# Side-chain edits at a nanobody interface with uba4

The target is the adenylyltransferase and sulfurtransferase uba4 of Notothenioidei, possibly a single domain of it: MAGDKEKPESSAKLAEEEEMLGELKRERSGAQSAFTRKANILTRTANSSTEEKLKAEWDKFGSEYCNFISANTDYIEALSEADTENSRQQANNVGKMAEDCNQRFAEVEQEVKSFSGPDSLCLN

The starting binder is a 120-residue nanobody: QVKLQQSGGGLVQPGGSLRLSCAASESILSSSLTGWYRQAPGNQRELVATITLLDRIFYADSVKGRFTISRDNAKNTVYLQMNNLEPGDTAVYYCNLQRLAEDDELLMYWGQGTQVTVSS

In silico complex, binder last:
């Protein structure tokens, strides 16, 4: 169980912690939007893409998923360090969003495989 | 309470290989998002590799083709095989495990970290 043991001990430290959480929240939200947009592009275009183009778009989709998971984990950790009822509830909510994104990834993978045929073994 | 115990790591020359291990104290890997992160001095922590609940594997661009993540559910252990190591891979490596409980409570655990140093 790792974490930053910093406690808010003054008004300046509390304000700095809130600013850091705001930055991480914005970064997470942007990464989730980028993941979602790529997922939507793939589902709309897979049936009309060449195999080469589809593989390239699939690789980019995987990178966006990694970016989202990383940003989401950083935000969850910062919320855990804050350790308030609100921050714990936020951590639970964004943890659920990560699970939803995992399910969305599985849905996109299943749909893309249905258009690329049984010989497309390099979709990851 | 789940604990993640890391092992492996150390000092290697460029081009060398290391294998990191992360053992969970409970049988939960198949229901968890698991991954490896690293943090070099002065840098933000970055995701290196992850295995999803659906057994899909992703790598950061900087390690694709050189690193391999794997999971042994019987041993409750996740591995990171690191080949063709470069000085830029020098960092403390951490395993991470995230799981939603039945009531949507997020459970997140970090390993203690292990140093990997690549230098000639």
């Amino acid at each position: 169980m790792a974490g930053d043991k910093e406690k808010p001990e003054s008004s300046a430290k509390l304000a700095e912690e809130e600013e850091m959480l705001g930055e991480l929240k914005r970064e997470r939200s942007g990464a989730q939007s980028a993941f979602t947009r790529k997922a939507n592009i793939l589902t709309r275009t897979a049936n009309s893409s060449t195999e080469e183009k589809l593989k390239a778009e699939w690789d980019k989709f995987g990178s966006e998923y990694c970016n989202f998971i990383s940003a989401n984990t950083d935000y969850i950790e910062a919320l855990s360090e804050a350790d308030t009822e609100n921050s714990r509830q936020q951590a639970n909510n964004v943890g659920k969003m990560a699970e939803d994104c995992n399910q969305r990834f599985a849905e996109v993978e299943q749909e893309v495989k249905s258009f690329s045929g049984p010989d497309s073994l390099c979709l990851n | 309470q789940v604990k993640l115990q890391q092992s492996g790591g150390g000092l290697v020359q460029p081009g060398g290989s290391l294998r990191l291990s992360c053992a969970a104290s409970e049988s939960i890997l198949s229901s968890s998002l698991t991954g490896w992160y690293r943090q070099a001095p002065g840098n933000q922590r970055e995701l290196v590799a992850t295995i999803t609940l659906l057994d899909r594997i992703f790598y950061a661009d900087s390690v694709k083709g050189r690193f391999t993540i794997s999971r042994d559910n019987a041993k409750n252990t996740v591995y990171l095989q690191m080949n063709n190591l470069e000085p830029g891979d020098t960092a403390v490596y951490y395993c991470n495990l995230q799981r939603l409980a039945e009531d949507d409570e997020l459970l997140m655990y970090w390993g203690q970290g292990t140093q990997v140093t690549v230098s000639s």

The site is almost entirely helical. Target residues Tyr65, Cys66, Ile69, Ile76 and Phe105 offer nonpolar surface, among polar and charged residues such as Thr73, Glu77, Lys96, Glu99, Asn102 and Glu109. Numbering is sequential along each chain and follows no antibody scheme. All structures and binding changes come from a computational assessment of predicted interfaces, and none is measured.

## Arg56 to Lys

If Arg56 in the binder's CDR2 becomes Lys, the nanobody is predicted to bind far worse. Arginine lies against target Phe105 and forms a salt bridge with Glu109, close to the like charge of Lys113. Lysine keeps the positive charge, yet the candidate cannot be placed reliably on the target, so no contacts explain the loss. The starting design remains the running best.

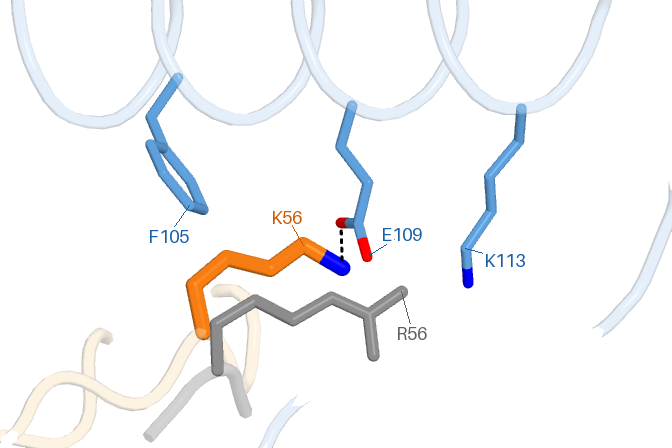
Arg56 to Lys beside target Phe105, Glu109 and Lys113, with the old side chain gray, the new one orange and target residues blue. Here and below, any dashes link polar atoms that lie close in one sampled model; some don't hold up in repeat predictions, and the text doesn't count them.

## Glu105 to Ile

The predicted affinity conferred by Glu105 to Ile, in CDR3, exceeds that of the running best. Both side chains only graze target Asn92, leaving the gain unexplained by direct contact. One possibility is that an acidic loop benefits from shedding a charge near a target rich in carboxylates. The edit is carried forward.

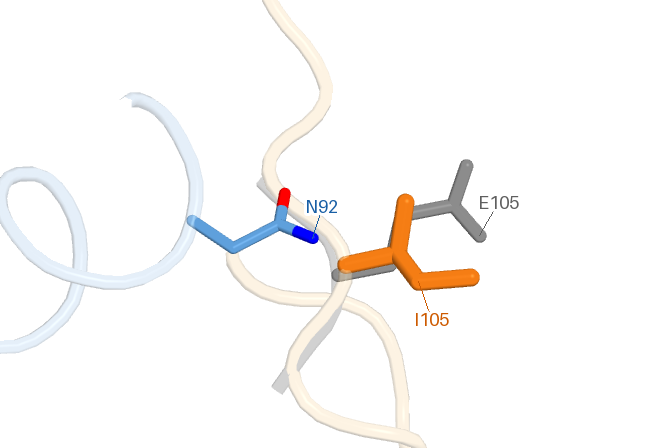
Glu105 to Ile near target Asn92.

## Thr52 to Asn and Leu54 to Tyr

Versus the running best, the candidate with Thr52 to Asn and Leu54 to Tyr in CDR2 is probably the stronger binder. Thr52 rests against target Tyr65 and Asn102, whereas asparagine hydrogen-bonds to Tyr65. Leu54 hardly reaches the target, whereas tyrosine covers Asn102, Gln103 and Ala106 and hydrogen-bonds to Glu99. Both new side chains seem suited to this polar patch, though their contributions cannot be separated here. Both are kept.

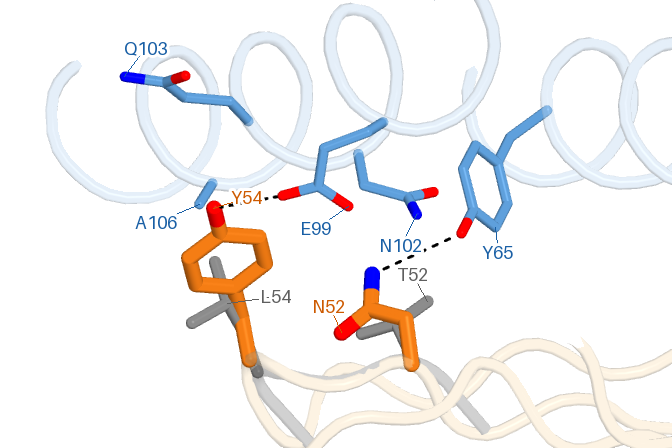
Thr52 to Asn and Leu54 to Tyr with target Tyr65, Glu99, Asn102, Gln103 and Ala106.

## Tyr54 to Trp and Arg56 to Lys

Modelled binding under Tyr54 to Trp and Arg56 to Lys is severely impaired. The edits remove the hydroxyl available to target Glu99 and the arginine paired with Glu109, and no credible complex emerges. Lys56 alone already gives a large loss, so the effect of tryptophan is unknown. Neither edit is retained.

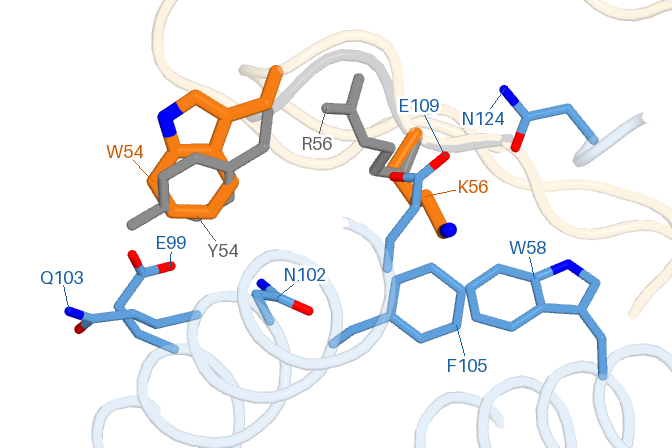
Tyr54 to Trp and Arg56 to Lys, laid onto the earlier pose, near target Glu99, Asn102, Phe105 and Glu109.

## Leu100 to Phe

With Leu100 to Phe in CDR3, binding is expected to stay about level with the running best. Leucine touches target Lys96, and the larger ring also reaches Gly95 and Glu99. However, binder Tyr54 loses its hydrogen bond to Glu99 and binder Leu106 leaves Gly95, which may offset the added packing. Leu100 stays.

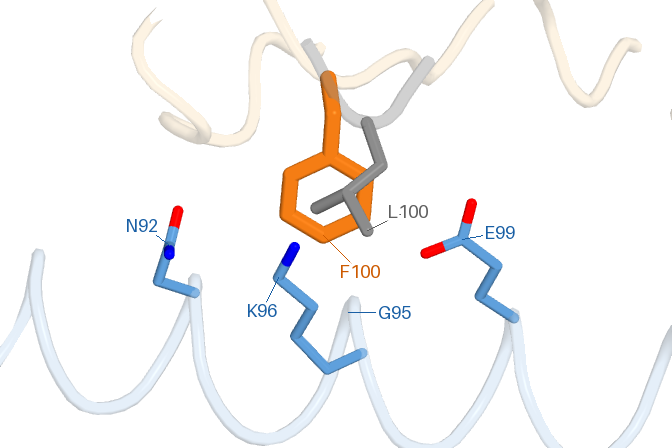
Leu100 to Phe with target Asn92, Gly95, Lys96 and Glu99.

## Gln98 to Asn

If Gln98 in CDR3 is shortened to Asn, the binder is predicted to bind far worse. Glutamine hydrogen-bonds to target Thr73, while the candidate has no dependable bound arrangement. An amide on a side chain one methylene shorter may fail to reach that residue. Gln98 is retained.

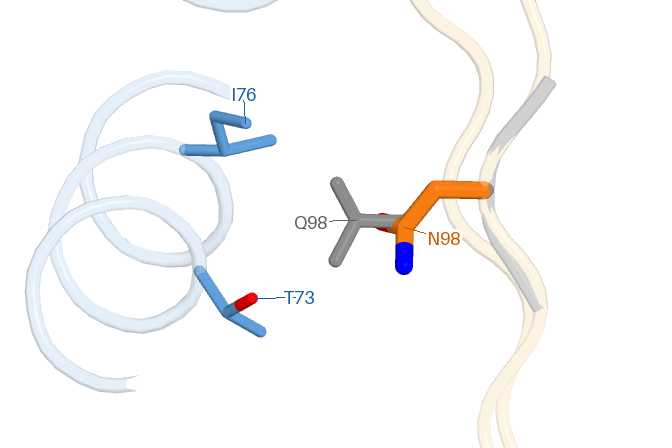
Gln98 to Asn, laid onto the earlier pose, beside target Thr73 and Ile76.

## Phe58 to Asn and Leu106 to Asn

The computed affinity with Phe58 to Asn and Leu106 to Asn trails that of the running best by a wide margin. In CDR2, Phe58 covers target Gly62 and Cys66; in CDR3, Leu106 sits against target Ile76, Ala91 and Gly95. Small polar amides are plausibly poor partners for these nonpolar surfaces, but the candidate's placement is uncertain and neither edit can be blamed alone. Both are dropped.

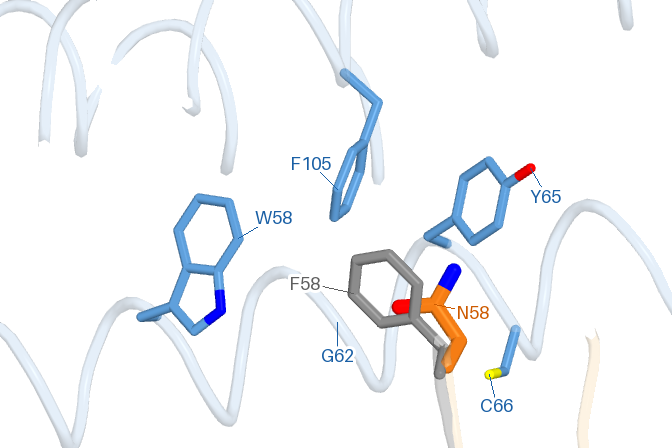
Phe58 to Asn, laid onto the earlier pose, among target Trp58, Gly62, Tyr65, Cys66 and Phe105.

## Asn52 to Leu

Against the running best, the Asn52 to Leu candidate is probably the weaker binder. Leucine still touches target Tyr65 but cannot hydrogen-bond to it. Binder Tyr54 also loses its bond to target Glu99 and its contact with Gln103, and binder Trp110 its bond to Glu77. Since leucine and asparagine are similar in shape, polarity appears to matter here, and Asn52 stays.

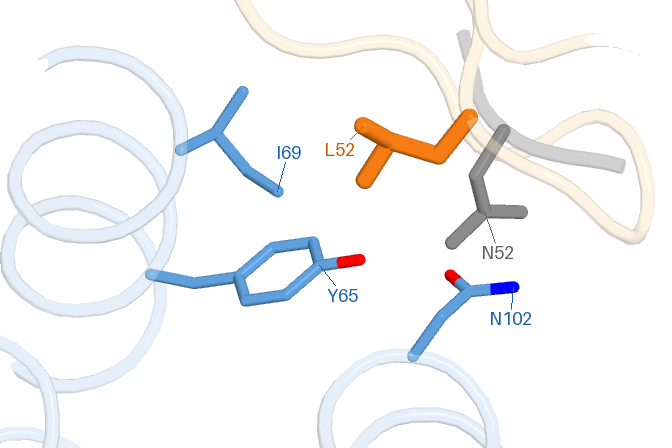
Asn52 to Leu with target Tyr65, Ile69 and Asn102.

## Leu33 to Trp

Predicted binding under Leu33 to Trp, in CDR1, is impaired. Leucine meets target Ile69, whereas the indole lies against Ala98, Glu99 and Asn102. Trading a hydrophobic partner for a more polar surface may cost more than the wider contact returns. The edit is discarded.

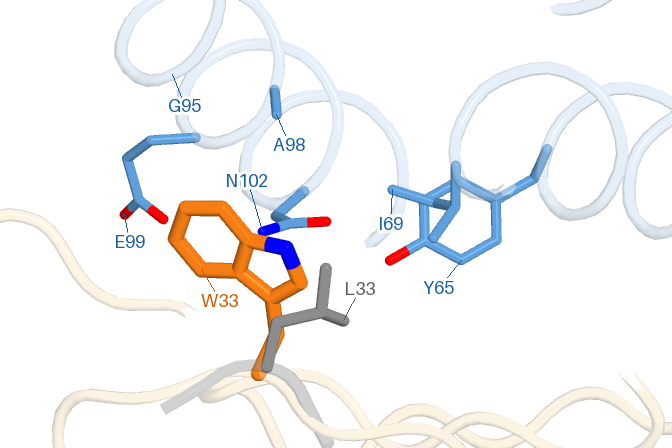
Leu33 to Trp with target Ile69, Ala98, Glu99 and Asn102.

## Asp104 to His

Once Asp104 in CDR3 becomes His, binding is expected to remain roughly level. Histidine keeps the contact with target Lys96 but gives up the salt bridge. That ion pair apparently contributes little, as is common when water competes for the charges. The running best is unchanged.

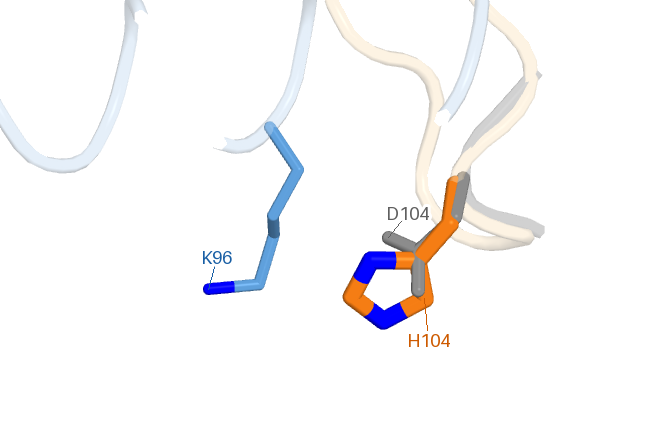
Asp104 to His beside target Lys96.

## Leu53 to Tyr and Leu106 to Tyr

If Leu53 to Tyr and Leu106 to Tyr are made together, the binder is predicted to bind about equally well. In CDR2, Tyr53 adds a hydrogen bond to the existing contact with target Glu99. Tyr106 keeps target Ile76 and Gly95, loses Ala91 and gains packing against Asn92 and Glu99. Meanwhile binder Asn52 and Tyr54 lose their hydrogen bonds, so gains and losses may cancel. Neither edit is adopted.

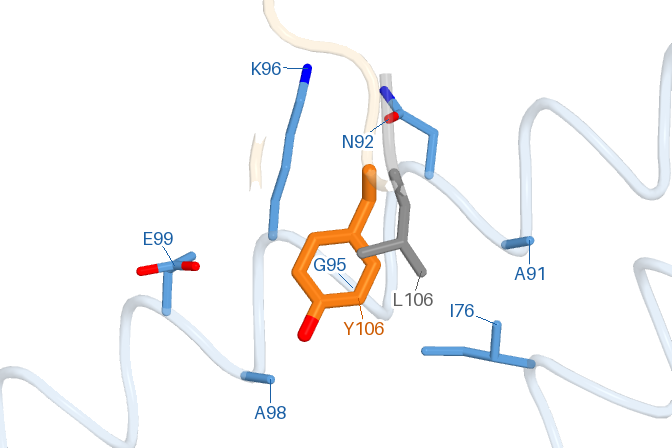
Leu106 to Tyr with target Ile76, Ala91, Asn92, Gly95 and Glu99.

## Arg56 to Gly

The modelled affinity conferred by Arg56 to Gly exceeds that of the running best. Glycine gives up the salt bridge to target Glu109 and only brushes Phe105. In exchange, the backbone of binder Ile57 hydrogen-bonds to Glu109, and binder Asn52 settles against target Asn102 and bonds to its backbone. Glycine's small size and flexibility may let CDR2 seat itself in a way that neither arginine nor lysine allows. The edit joins the running best.

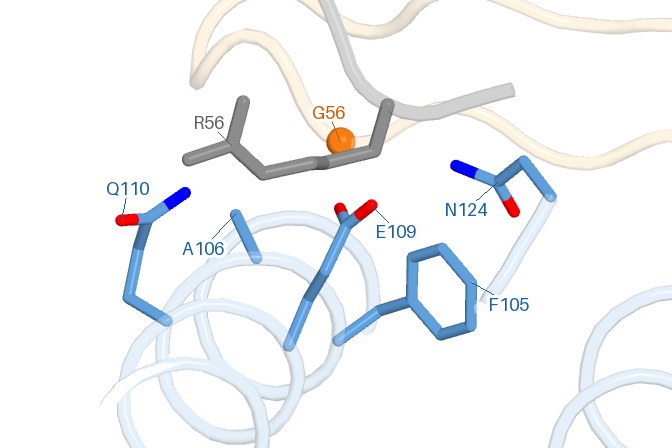
Arg56 to Gly near target Phe105, Ala106 and Glu109.

## Tyr54 to Arg

Versus the running best, the Tyr54 to Arg candidate is probably a much weaker binder. Tyrosine lies against target Asn102 and Gln103. With arginine, the nanobody docks differently, and the new residue touches target Glu51 and bonds to the backbones of Ala46, Ser49 and Phe115. These contacts apparently cannot replace the original interface, so Tyr54 stays.

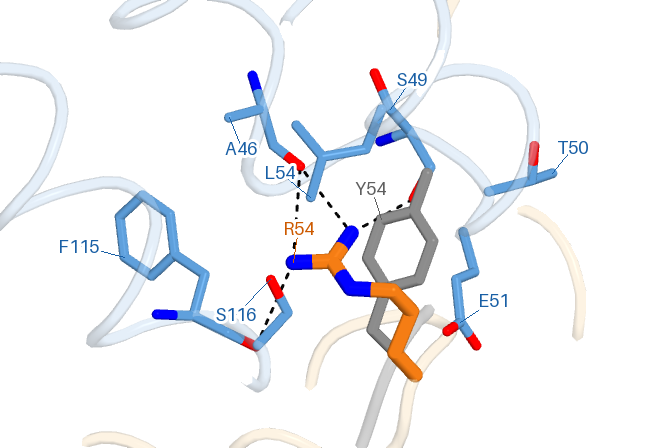
Tyr54 to Arg, with the old binder laid onto the new pose, near target Ala46, Ser49, Glu51 and Phe115.

## Ile57 to Thr and Leu106 to Tyr

Computed binding under Ile57 to Thr and Leu106 to Tyr is impaired. Thr57 makes no lasting target contact, and the backbone bond to Glu109 disappears. Tyr106 keeps target Ile76 and Gly95 but loses Ala91. Because Tyr106 is tolerated in an earlier pairing, altered CDR2 geometry is the likelier cause, although Thr57 is not tested alone. Both edits are set aside.

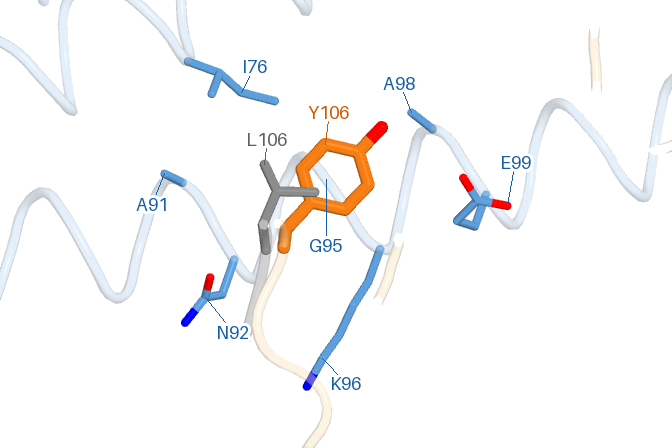
Leu106 to Tyr among target Ile76, Ala91, Asn92 and Gly95.

## Leu100 to Phe and Leu106 to Tyr

With Leu100 to Phe and Leu106 to Tyr, binding is expected to stay about level with the running best. Phe100 adds target Asn92 and Gly95 to leucine's contacts with Lys96 and Glu99. Tyr106 again loses target Ala91, and binder Asp104 trades packing against Lys96 for a backbone bond to Asn92. The larger rings seem only to redistribute contact, and both leucines remain.

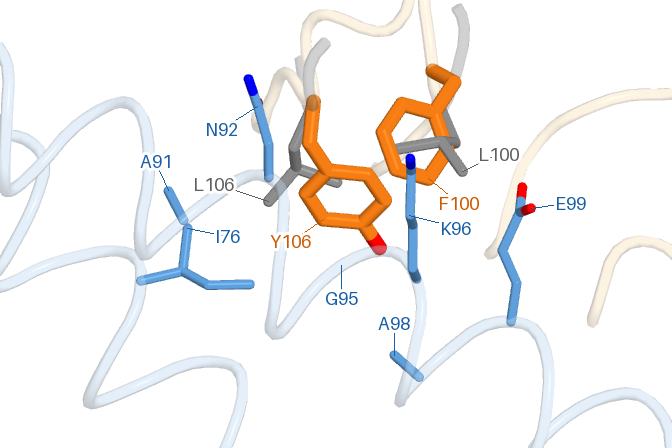
Leu100 to Phe and Leu106 to Tyr with target Ile76, Asn92, Gly95, Lys96 and Glu99.

## The resulting design

The overall best carries Thr52 to Asn, Leu54 to Tyr, Arg56 to Gly and Glu105 to Ile. Its interface is modelled with confidence, and it is predicted to bind far better than the starting design.

Its sequence is: QVKLQQSGGGLVQPGGSLRLSCAASESILSSSLTGWYRQAPGNQRELVATINLYDGIFYADSVKGRFTISRDNAKNTVYLQMNNLEPGDTAVYYCNLQRLAEDDILLMYWGQGTQVTVSS

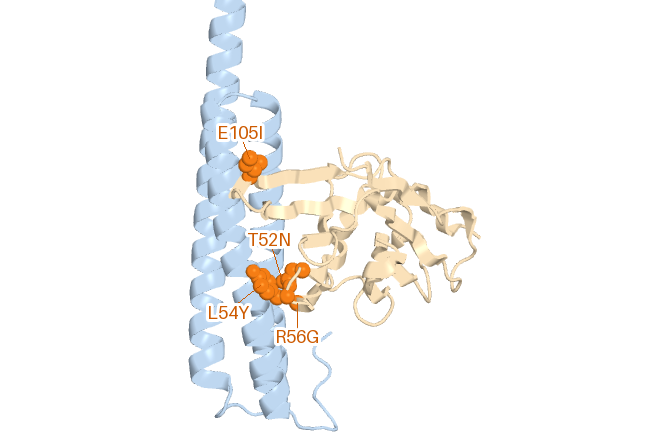
The final complex, with the target pale blue, the binder pale orange and side chains that differ from the start as orange spheres.

## What the target wants from a binder

In CDR2, the predictions favor an amide at position 52 facing target Tyr65 and Asn102, tyrosine at 54 against Asn102 and Gln103, and glycine at 56, with the Ile57 backbone bonded to target Glu109. Elsewhere they favor the reach of binder Gln98 toward target Thr73, and hydrophobic side chains at binder positions 33, 58 and 106, facing target Ile69, Cys66 and Ile76 respectively. The binder's framework residues Tyr37, Arg45, Leu47 and Trp110 line the target from Cys66 to Glu77, though their importance is untested.

Extra aromatic bulk at binder positions 53, 100 and 106 brings no predicted gain in the combinations tried, and the charge at 104 appears dispensable. At 105, isoleucine is preferred to glutamate. The predictions argue against lysine at 56, arginine at 54, leucine at 52, tryptophan at 33, a shorter amide at 98, threonine at 57 paired with tyrosine at 106, and small polar residues at 58 and 106 together.